The target is an AlpA family transcriptional regulator from Sutterellaceae, or possibly one domain of it: MDNTTLLMDQAAVAAFMGISVTTFKHRRYSDKTRFPKPVEGLSAKLYWKREDIRKYVDGLGYLTEAAGQQTTTEPKSA

The starting design is an 85-residue minibinder: SKYLEIANYVDFLIKDAKRQGDVSNADDDARFVAGMLSDPELIEIAEEIIRVAIKAKKEGSEELKKEVIRLMEKLARELRKKAAQ

Modelled complex:
């Protein structure tokens, strides 16, 4: 379909994911065993394959809007 | 300790910046780190990183980019000192 660039630098990946660069870096650090590895050999800058980022996002779960459902309203009896 | 975990994250940020030769996001990174801190001395270092990083980006100064890195290294050292207390 698209003759889209296959490699993305940090700013491009963050934009593609719809998050800040800071959030991208933190996720890379905190989820490093699963986060796509950057390619090597292109330059000093880090680049990621677009397809790998898309697959990573596809594998993310969904946050629930009901985060507050775990409040003190839960039964207290064992 | 929480301080040690934050120091390890700061080390990751330093390594990333050095590898790419780019501190253009250091102000936002330092804001994120400052949000995890409650110690005034550590927060002041993070705020200095923010100020210098903004200036480095505005001026394109290699000297200020190096100063950003040195301040980040200082923050990691001070975090480890606090973790050891």
């Amino acid at each position: 379909m698209d003759n889209t660039t296959l490699l993305m630098d940090q700013a491009a990946v963050a934009a593609f994911m719809g998050i800040s660069v800071t959030t991208f870096k933190h996720r890379r650090y905190s989820d490093k065993t699963r986060f796509p590895k950057p390619v090597e050999g292109l330059s000093a800058k880090l680049y990621w394959k677009r397809e790998d980022i898309r697959k990573y996002v596809d594998g993310l779960g969904y946050l629930t809007e009901a985060a507050g459902q775990q409040t003190t309203t839960e039964p207290k009896s064992a | 300790s929480k301080y040690l975990e934050i120091a390890n994250y700061v080390d990751f940020l330093i390594k990333d910046a050095k590898r790419q030769g780019d501190v253009s996001n250091a102000d936002d990174d330092a804001r994120f780190v400052a949000g995890m801190l409650s110690d005034p001395e550590l927060i002041e270092i993070a705020e200095e990183i923010i100020r210098v990083a903004i200036k480095a980006k505005k001026e394109g100064s290699e000297e200020l980019k190096k100063e950003v890195i040195r301040l980040m290294e200082k923050l990691a050292r001070e975090l480890r000192k606090k973790a050891a207390q």

The site combines a helical surface of the target, carrying V21, T22, K25, H26, R28 and Y29, with a loop running from S43 to L46. The binder's first helix reaches from target Y29 across the positively charged K25 and R28 to that loop, while its second helix lies against target V21, T22, K25 and H26. All structures and effects on binding here are computational judgments of the interface, not measurements.

Each mutant changes the binder and is compared with the parent sequence, meaning the best design so far.

Binder D16, in the first helix, forms salt bridges with target K25 and R28. Should D16P be avoided?

Prediction: Yes, modelled binding drops. The mutant has no reliable placement on the target. Proline removes the negative charge and tends to disrupt a helix, and either effect could be responsible.

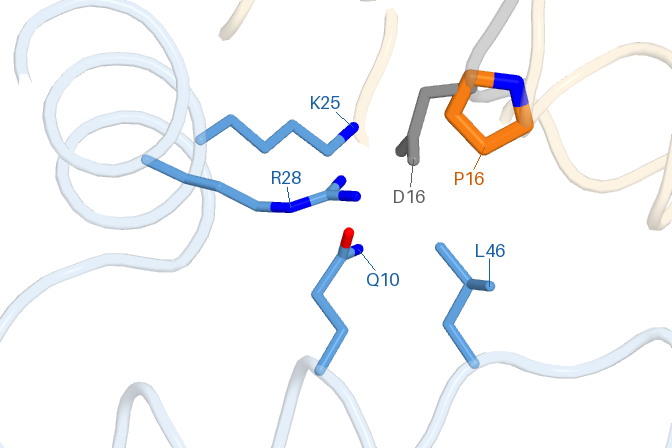
D16P near target K25 and R28, with the old side chain gray, the new one orange and target residues blue. In every panel, a dashed line is a polar contact in that particular model; the description keeps to bonds found in a majority of the models.

Binder Y9, in the first helix, rests against target H26 and Y29. Binder D29, in the second, hydrogen-bonds to target T22 and forms a salt bridge with K25. Would dropping the Y9I and D29M pair mean missing a better binder?

Prediction: No, drop it; computed binding declines steeply. The new contacts are uncertain. An aromatic ring and a charge disappear together, so their costs cannot be separated.

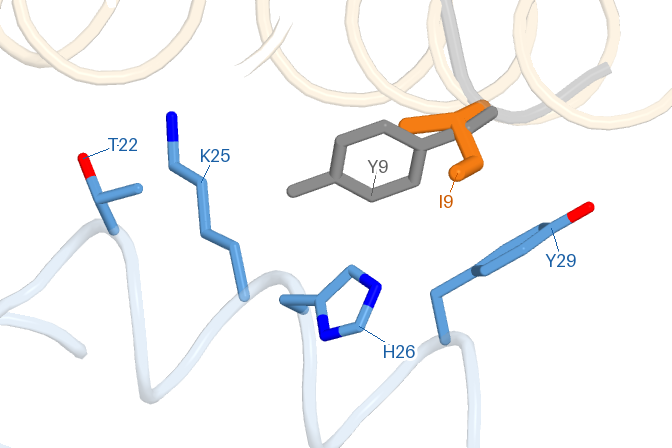
Y9I laid onto the parent's pose, near target H26 and Y29.

D29L changes only the aspartate that holds target T22 and K25. What does it do to affinity?

Prediction: It greatly reduces the expected affinity, and no dependable complex emerges. Leucine resembles aspartate in shape, but its side chain forms neither hydrogen bonds nor salt bridges, which suggests that this spot needs polar chemistry.

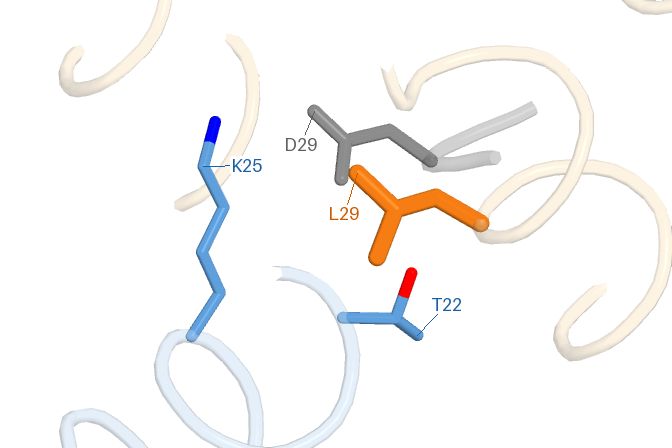
D29L beside target T22 and K25.

Binder F12 lies against target K25, R28 and Y29, one turn along from binder Y9 and its contacts with target H26 and Y29. Does Y9S with F12I weaken the interaction?

Prediction: Yes, the modelled interaction is much weaker. Where the mutant would sit is unclear. Removing both rings probably strips away much of the surface covering target Y29, though neither mutation can be blamed alone.

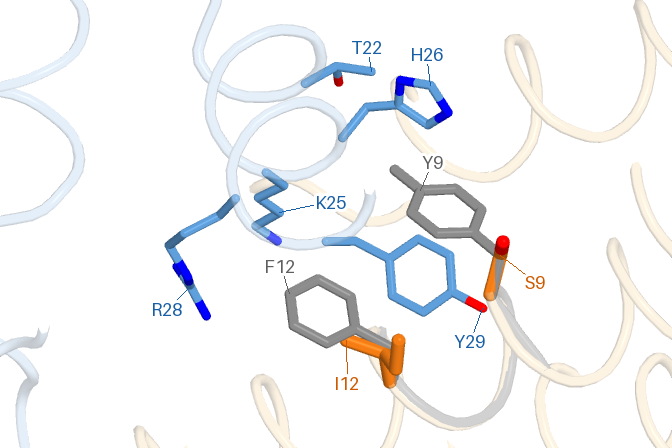
Y9S and F12I laid onto the parent's pose, near target K25, H26, R28 and Y29.

Binder Q20, in the first helix, leans on L46 in the target's loop. Is binding better after Q20N, or not?

Prediction: Not better; it is computed to be far worse, with no trustworthy arrangement of the chains. Asparagine keeps the amide but is one carbon shorter, so reach toward the loop may matter.

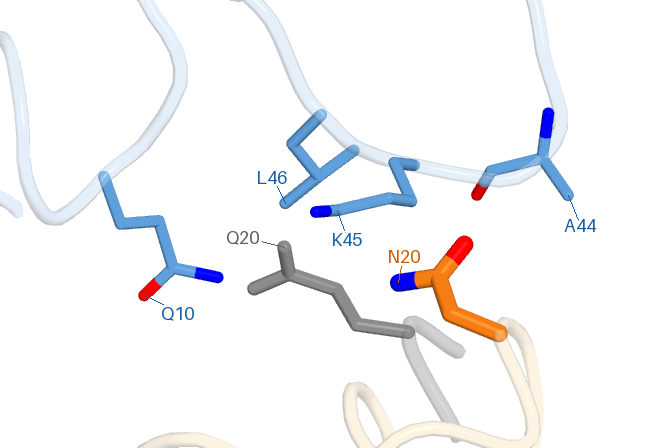
Q20N near target Q10, K45 and L46.

F12L replaces just the ring that meets target K25, R28 and Y29. Should it be avoided?

Prediction: Yes, binding is expected to drop. The leucine's contacts cannot be assigned. It is still hydrophobic, but its shorter, branched shape may fit poorly among these large target side chains.

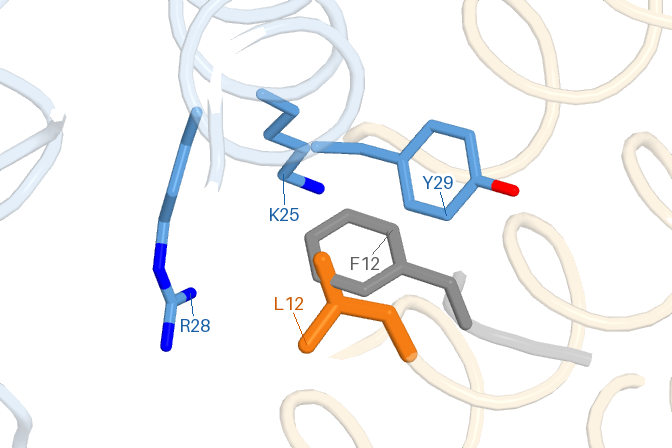
F12L beside target K25, R28 and Y29.

Binder F32, in the second helix, touches target T22 and H26, while binder Y9 touches target H26 and Y29. Would leaving out Y9T with F32T mean missing a better binder?

Prediction: No, predicted binding falls sharply, and the binding geometry is left in doubt. Two small threonines probably cannot cover target H26 as the rings do, and threonine is also a poor helix former.

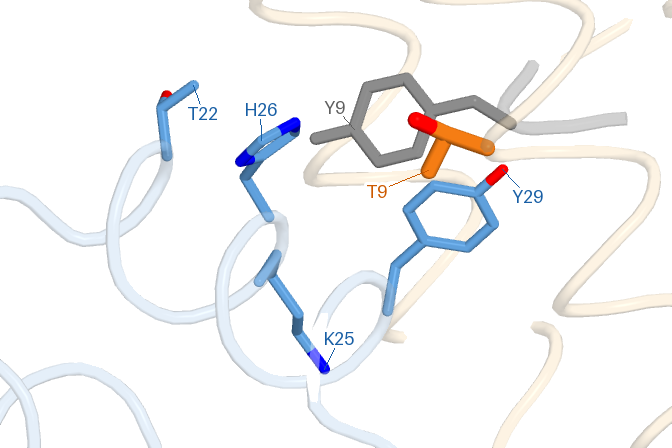
Y9T near target H26 and Y29.

Binder E5, in the first helix, only grazes target Y29, whereas binder D16 pairs with target K25 and R28. What does E5Y with D16A do to affinity?

Prediction: It lowers the computed affinity a great deal. The mutant cannot be placed with confidence. Losing the aspartate's charge is a plausible cause, but this pair does not isolate it.

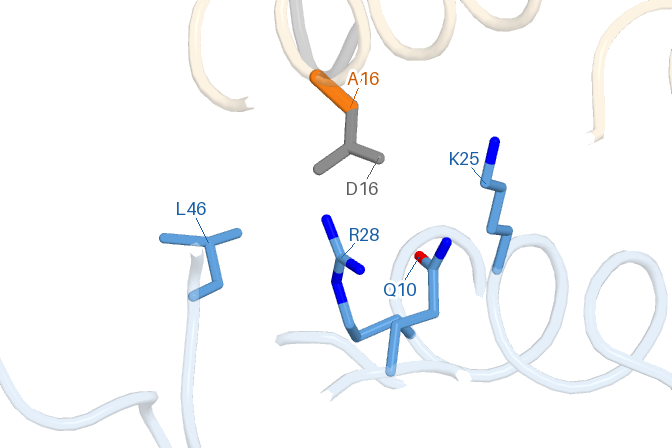
D16A laid onto the parent's pose, near target K25 and R28.

F32Y adds a hydroxyl to the ring resting on target T22 and H26. Does it weaken the interaction?

Prediction: Yes, the predicted interaction weakens severely. There are no reliable contacts to explain why so small a change costs so much. The hydroxyl may lack room or a hydrogen-bonding partner.

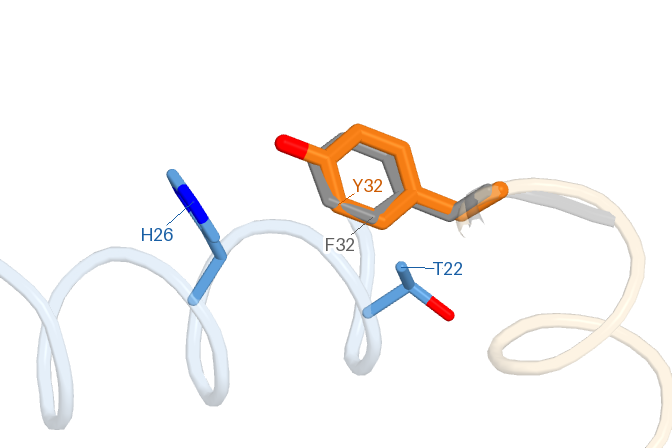
F32Y laid onto the parent's pose, beside target T22 and H26.

Binder R19, in the first helix, forms a salt bridge with target E40 and lies against L46. Is binding better after R19H, or not?

Prediction: It is modelled as much worse, and no convincing complex forms. Histidine is shorter than arginine and mostly uncharged, so it probably cannot provide the same polar contacts at that distance.

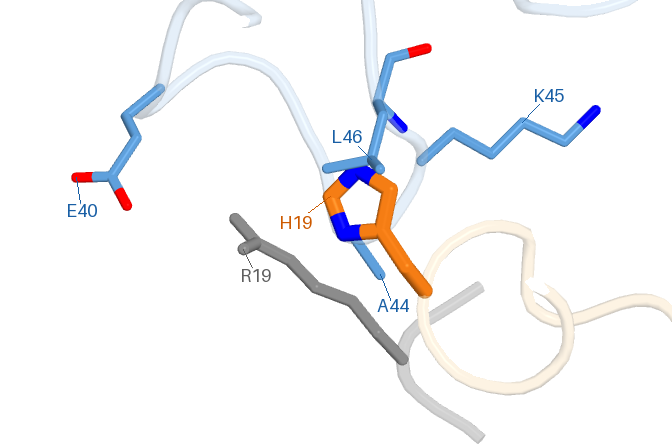
R19H laid onto the parent's pose, near target E40 and L46.

D29N turns the carboxylate facing target T22 and K25 into an amide. Should it be avoided?

Prediction: Yes, expected binding drops heavily, and the binder's position is again uncertain. Asparagine keeps the size and can still hydrogen-bond, so this result, alongside D29L, points to a need for negative charge opposite target K25.

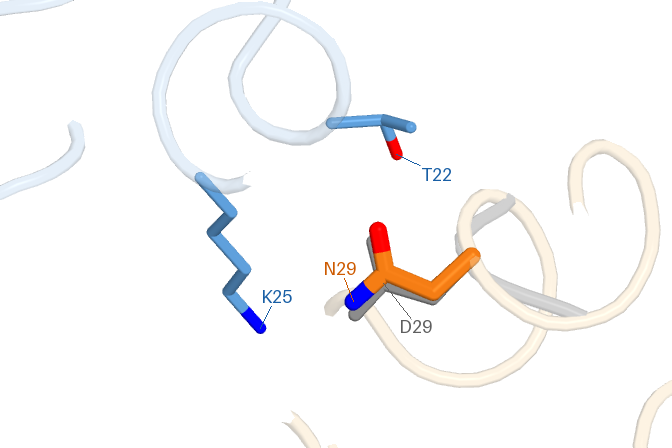
D29N laid onto the parent's pose, beside target T22 and K25.

Binder N25, in the second helix, touches target V21 and hydrogen-bonds to T22. Would dropping N25Y mean missing a better binder?

Prediction: Yes, keep it; it is computed to bind better. The tyrosine gives up the hydrogen bond but lies against both V21 and K25 of the target. Its ring probably covers more nonpolar surface on the valine and the lysine's carbon chain. N25Y joins the parent sequence.

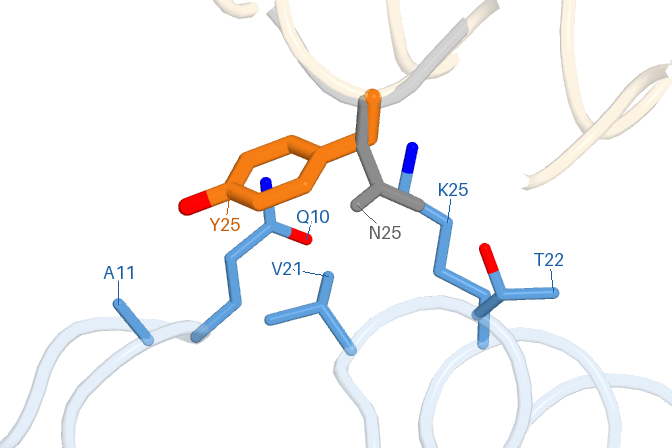
N25Y near target V21, T22 and K25.

In this parent sequence, binder Q20 only brushes target Q10, K45 and L46. What does Q20E do to affinity?

Prediction: It strongly reduces the modelled affinity. No clear binding mode remains, and the glutamine's faint contacts do not explain the loss. One possibility is that the new charge is not positioned to find a partner in this sequence.

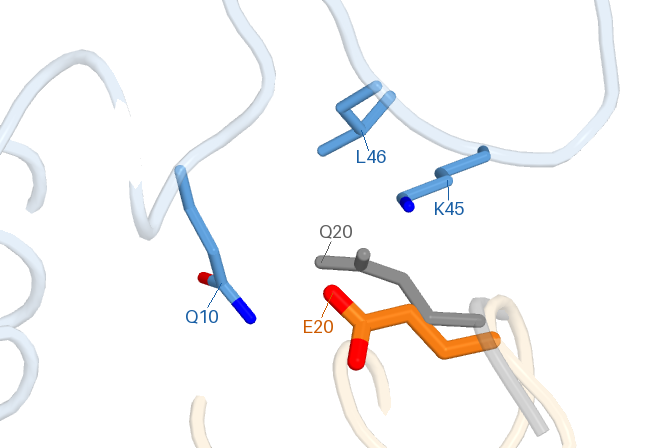
Q20E laid onto the parent's pose, near target Q10, K45 and L46.

Binder D16 bridges to target K25 and R28, while binder R19 now hydrogen-bonds to the backbone of target A44 and rests on L46. Does D16S with R19M weaken the interaction?

Prediction: Yes, the computed interaction is far weaker. The serine scarcely reaches target Q10 and K25, and the methionine keeps L46 but loses the backbone bond. Binder Y25 also loses its contact with target K25. The missing polar links are a likely cause, with each mutation's share unknown.

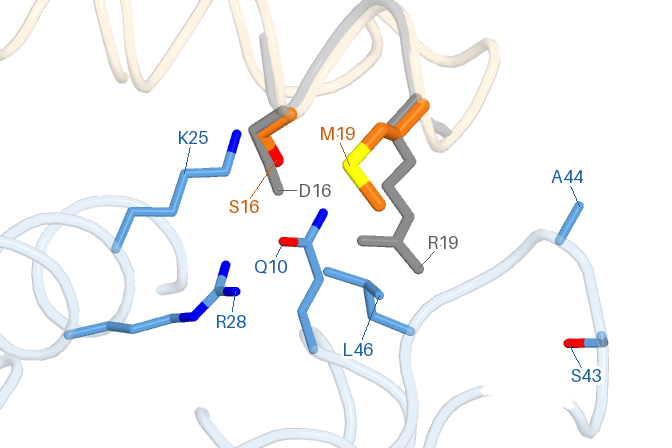
D16S and R19M near target K25, R28, A44 and L46.

Binder F12 still lies against target K25, R28 and Y29, and binder Q20 skims target Q10, K45 and L46. Is binding better after F12M with Q20E, or not?

Prediction: Yes, modelled binding is better. The methionine keeps target K25 and Y29. The glutamate hydrogen-bonds to target Q10 and the L46 backbone, and fits against K45 and L46. Elsewhere, binder E5 gains hydrogen bonds to target Y29 and binder N8 settles against that residue, while binder D16 loses its salt bridge to target K25.

Since Q20E alone does badly on the same parent sequence, the flexible methionine may let the helix shift so that the glutamate finds partners. F12M is not tested alone, and both mutations are carried forward.

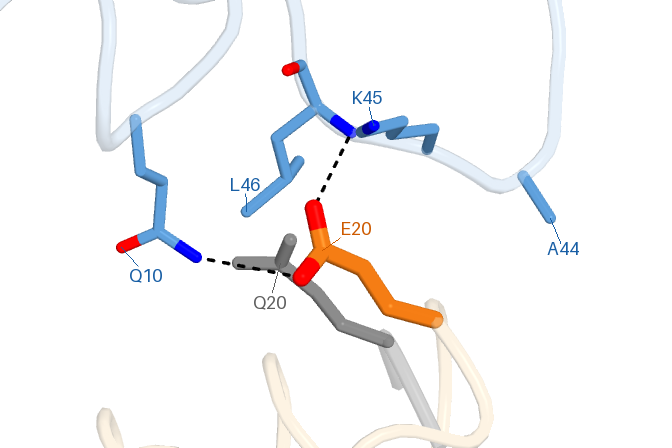
Q20E near target Q10, K45 and L46.

Binder E5 now hydrogen-bonds to target Y29, including through a backbone group. Should E5Y be avoided?

Prediction: No, it boosts predicted binding. The tyrosine keeps a backbone hydrogen bond with target Y29, lies against that residue and adds a hydrogen bond to target H26. These gains appear to outweigh a hydrogen bond lost between binder D29 and target T22. E5Y enters the parent sequence. The result also casts suspicion on D16A in the earlier pair, although the surrounding sequence has since changed.

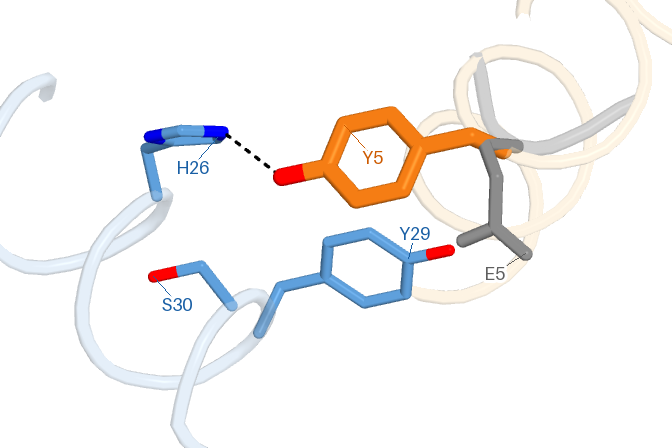
E5Y beside target H26, Y29 and S30.

Binder E20 hydrogen-bonds to target Q10 and engages K45 and L46, while binder D28, in the second helix, has only glancing contact with target T22. Would discarding E20Q with D28I mean missing a better binder?

Prediction: No, expected binding declines greatly. The glutamine retains the loop contacts but loses the bond to target Q10, and the isoleucine hardly meets T22. Binder L13 also comes away from target K25. The lost hydrogen bond may matter, but a cost from D28I cannot be excluded.

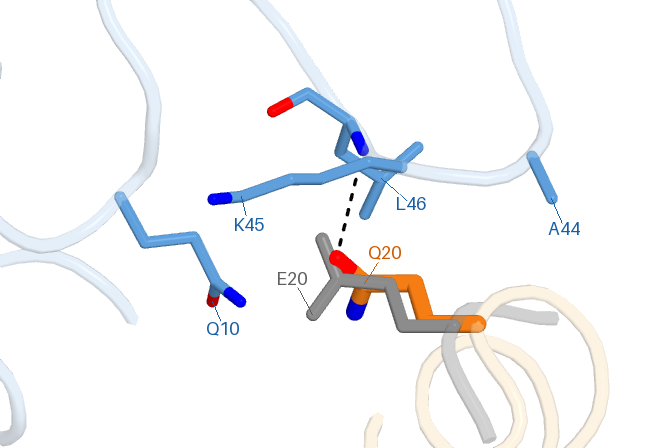
E20Q near target Q10, K45 and L46.

Binder R19 now hydrogen-bonds to the backbone of target S43 and A44 and lies along A44 and L46. What does R19W do to affinity?

Prediction: It cuts the predicted affinity sharply. Tryptophan still touches target A44 and L46 but makes neither backbone bond. Binder Y9 loses target K25, although binder M12 gains contact with target R28 and binder D29 regains its bond to target T22. As the histidine and methionine mutants also suggest, arginine's long reach and polar tip seem hard to replace.

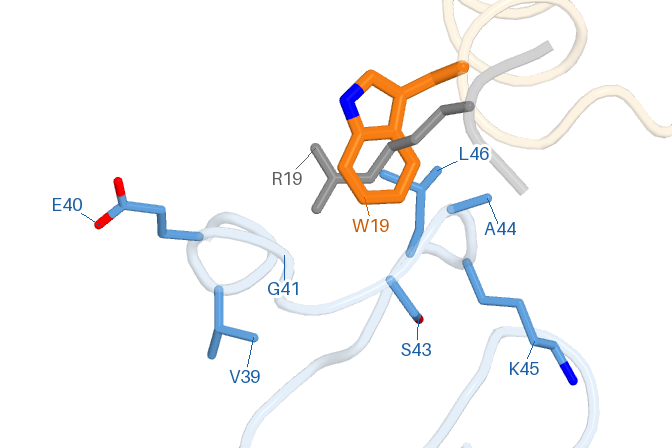
R19W near target S43, A44 and L46.

The best design overall carries E5Y, F12M, Q20E and N25Y, has a confidently modelled interface, and is predicted to bind far better than the start: SKYLYIANYVDMLIKDAKREGDVSYADDDARFVAGMLSDPELIEIAEEIIRVAIKAKKEGSEELKKEVIRLMEKLARELRKKAAQ

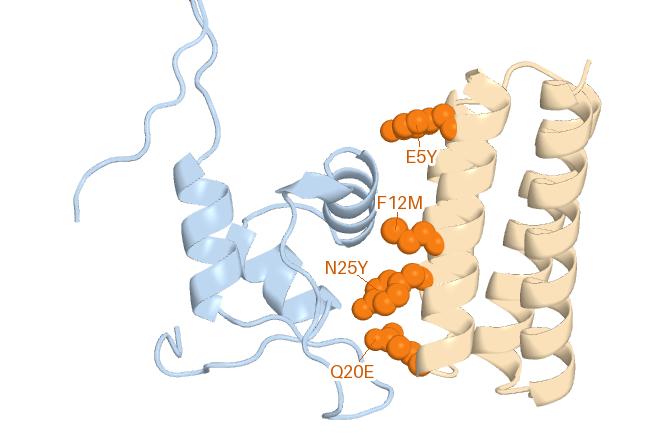
The whole final complex, with the target pale blue, the binder pale orange and the side chains that differ from the start as orange spheres.

Against the target's helical surface, the predictions favor aromatic side chains: binder Y5 and Y9 around target H26 and Y29, binder Y25 over target V21 and K25, and binder F32 against target T22 and H26. Binder N8, M12 and L13 add packing on target Y29 and K25. The predictions also favor negative charges opposite the target's positive ones, with binder D16 facing target R28 and binder D29 facing target K25.

At the target's loop, they favor long side chains that can hydrogen-bond. Binder R19 reaches the backbone of target S43 and A44, and binder E20 reaches target Q10 and the L46 backbone, though that glutamate is favored only in the company of binder M12.

The computed results argue against neutralizing binder position 29, putting proline at 16 or leucine at 12, shortening 20, replacing the arginine at 19 and adding a hydroxyl at 32. Smaller residues at 9, and alanine or serine at 16, also look unfavorable, though that evidence comes only from double mutants.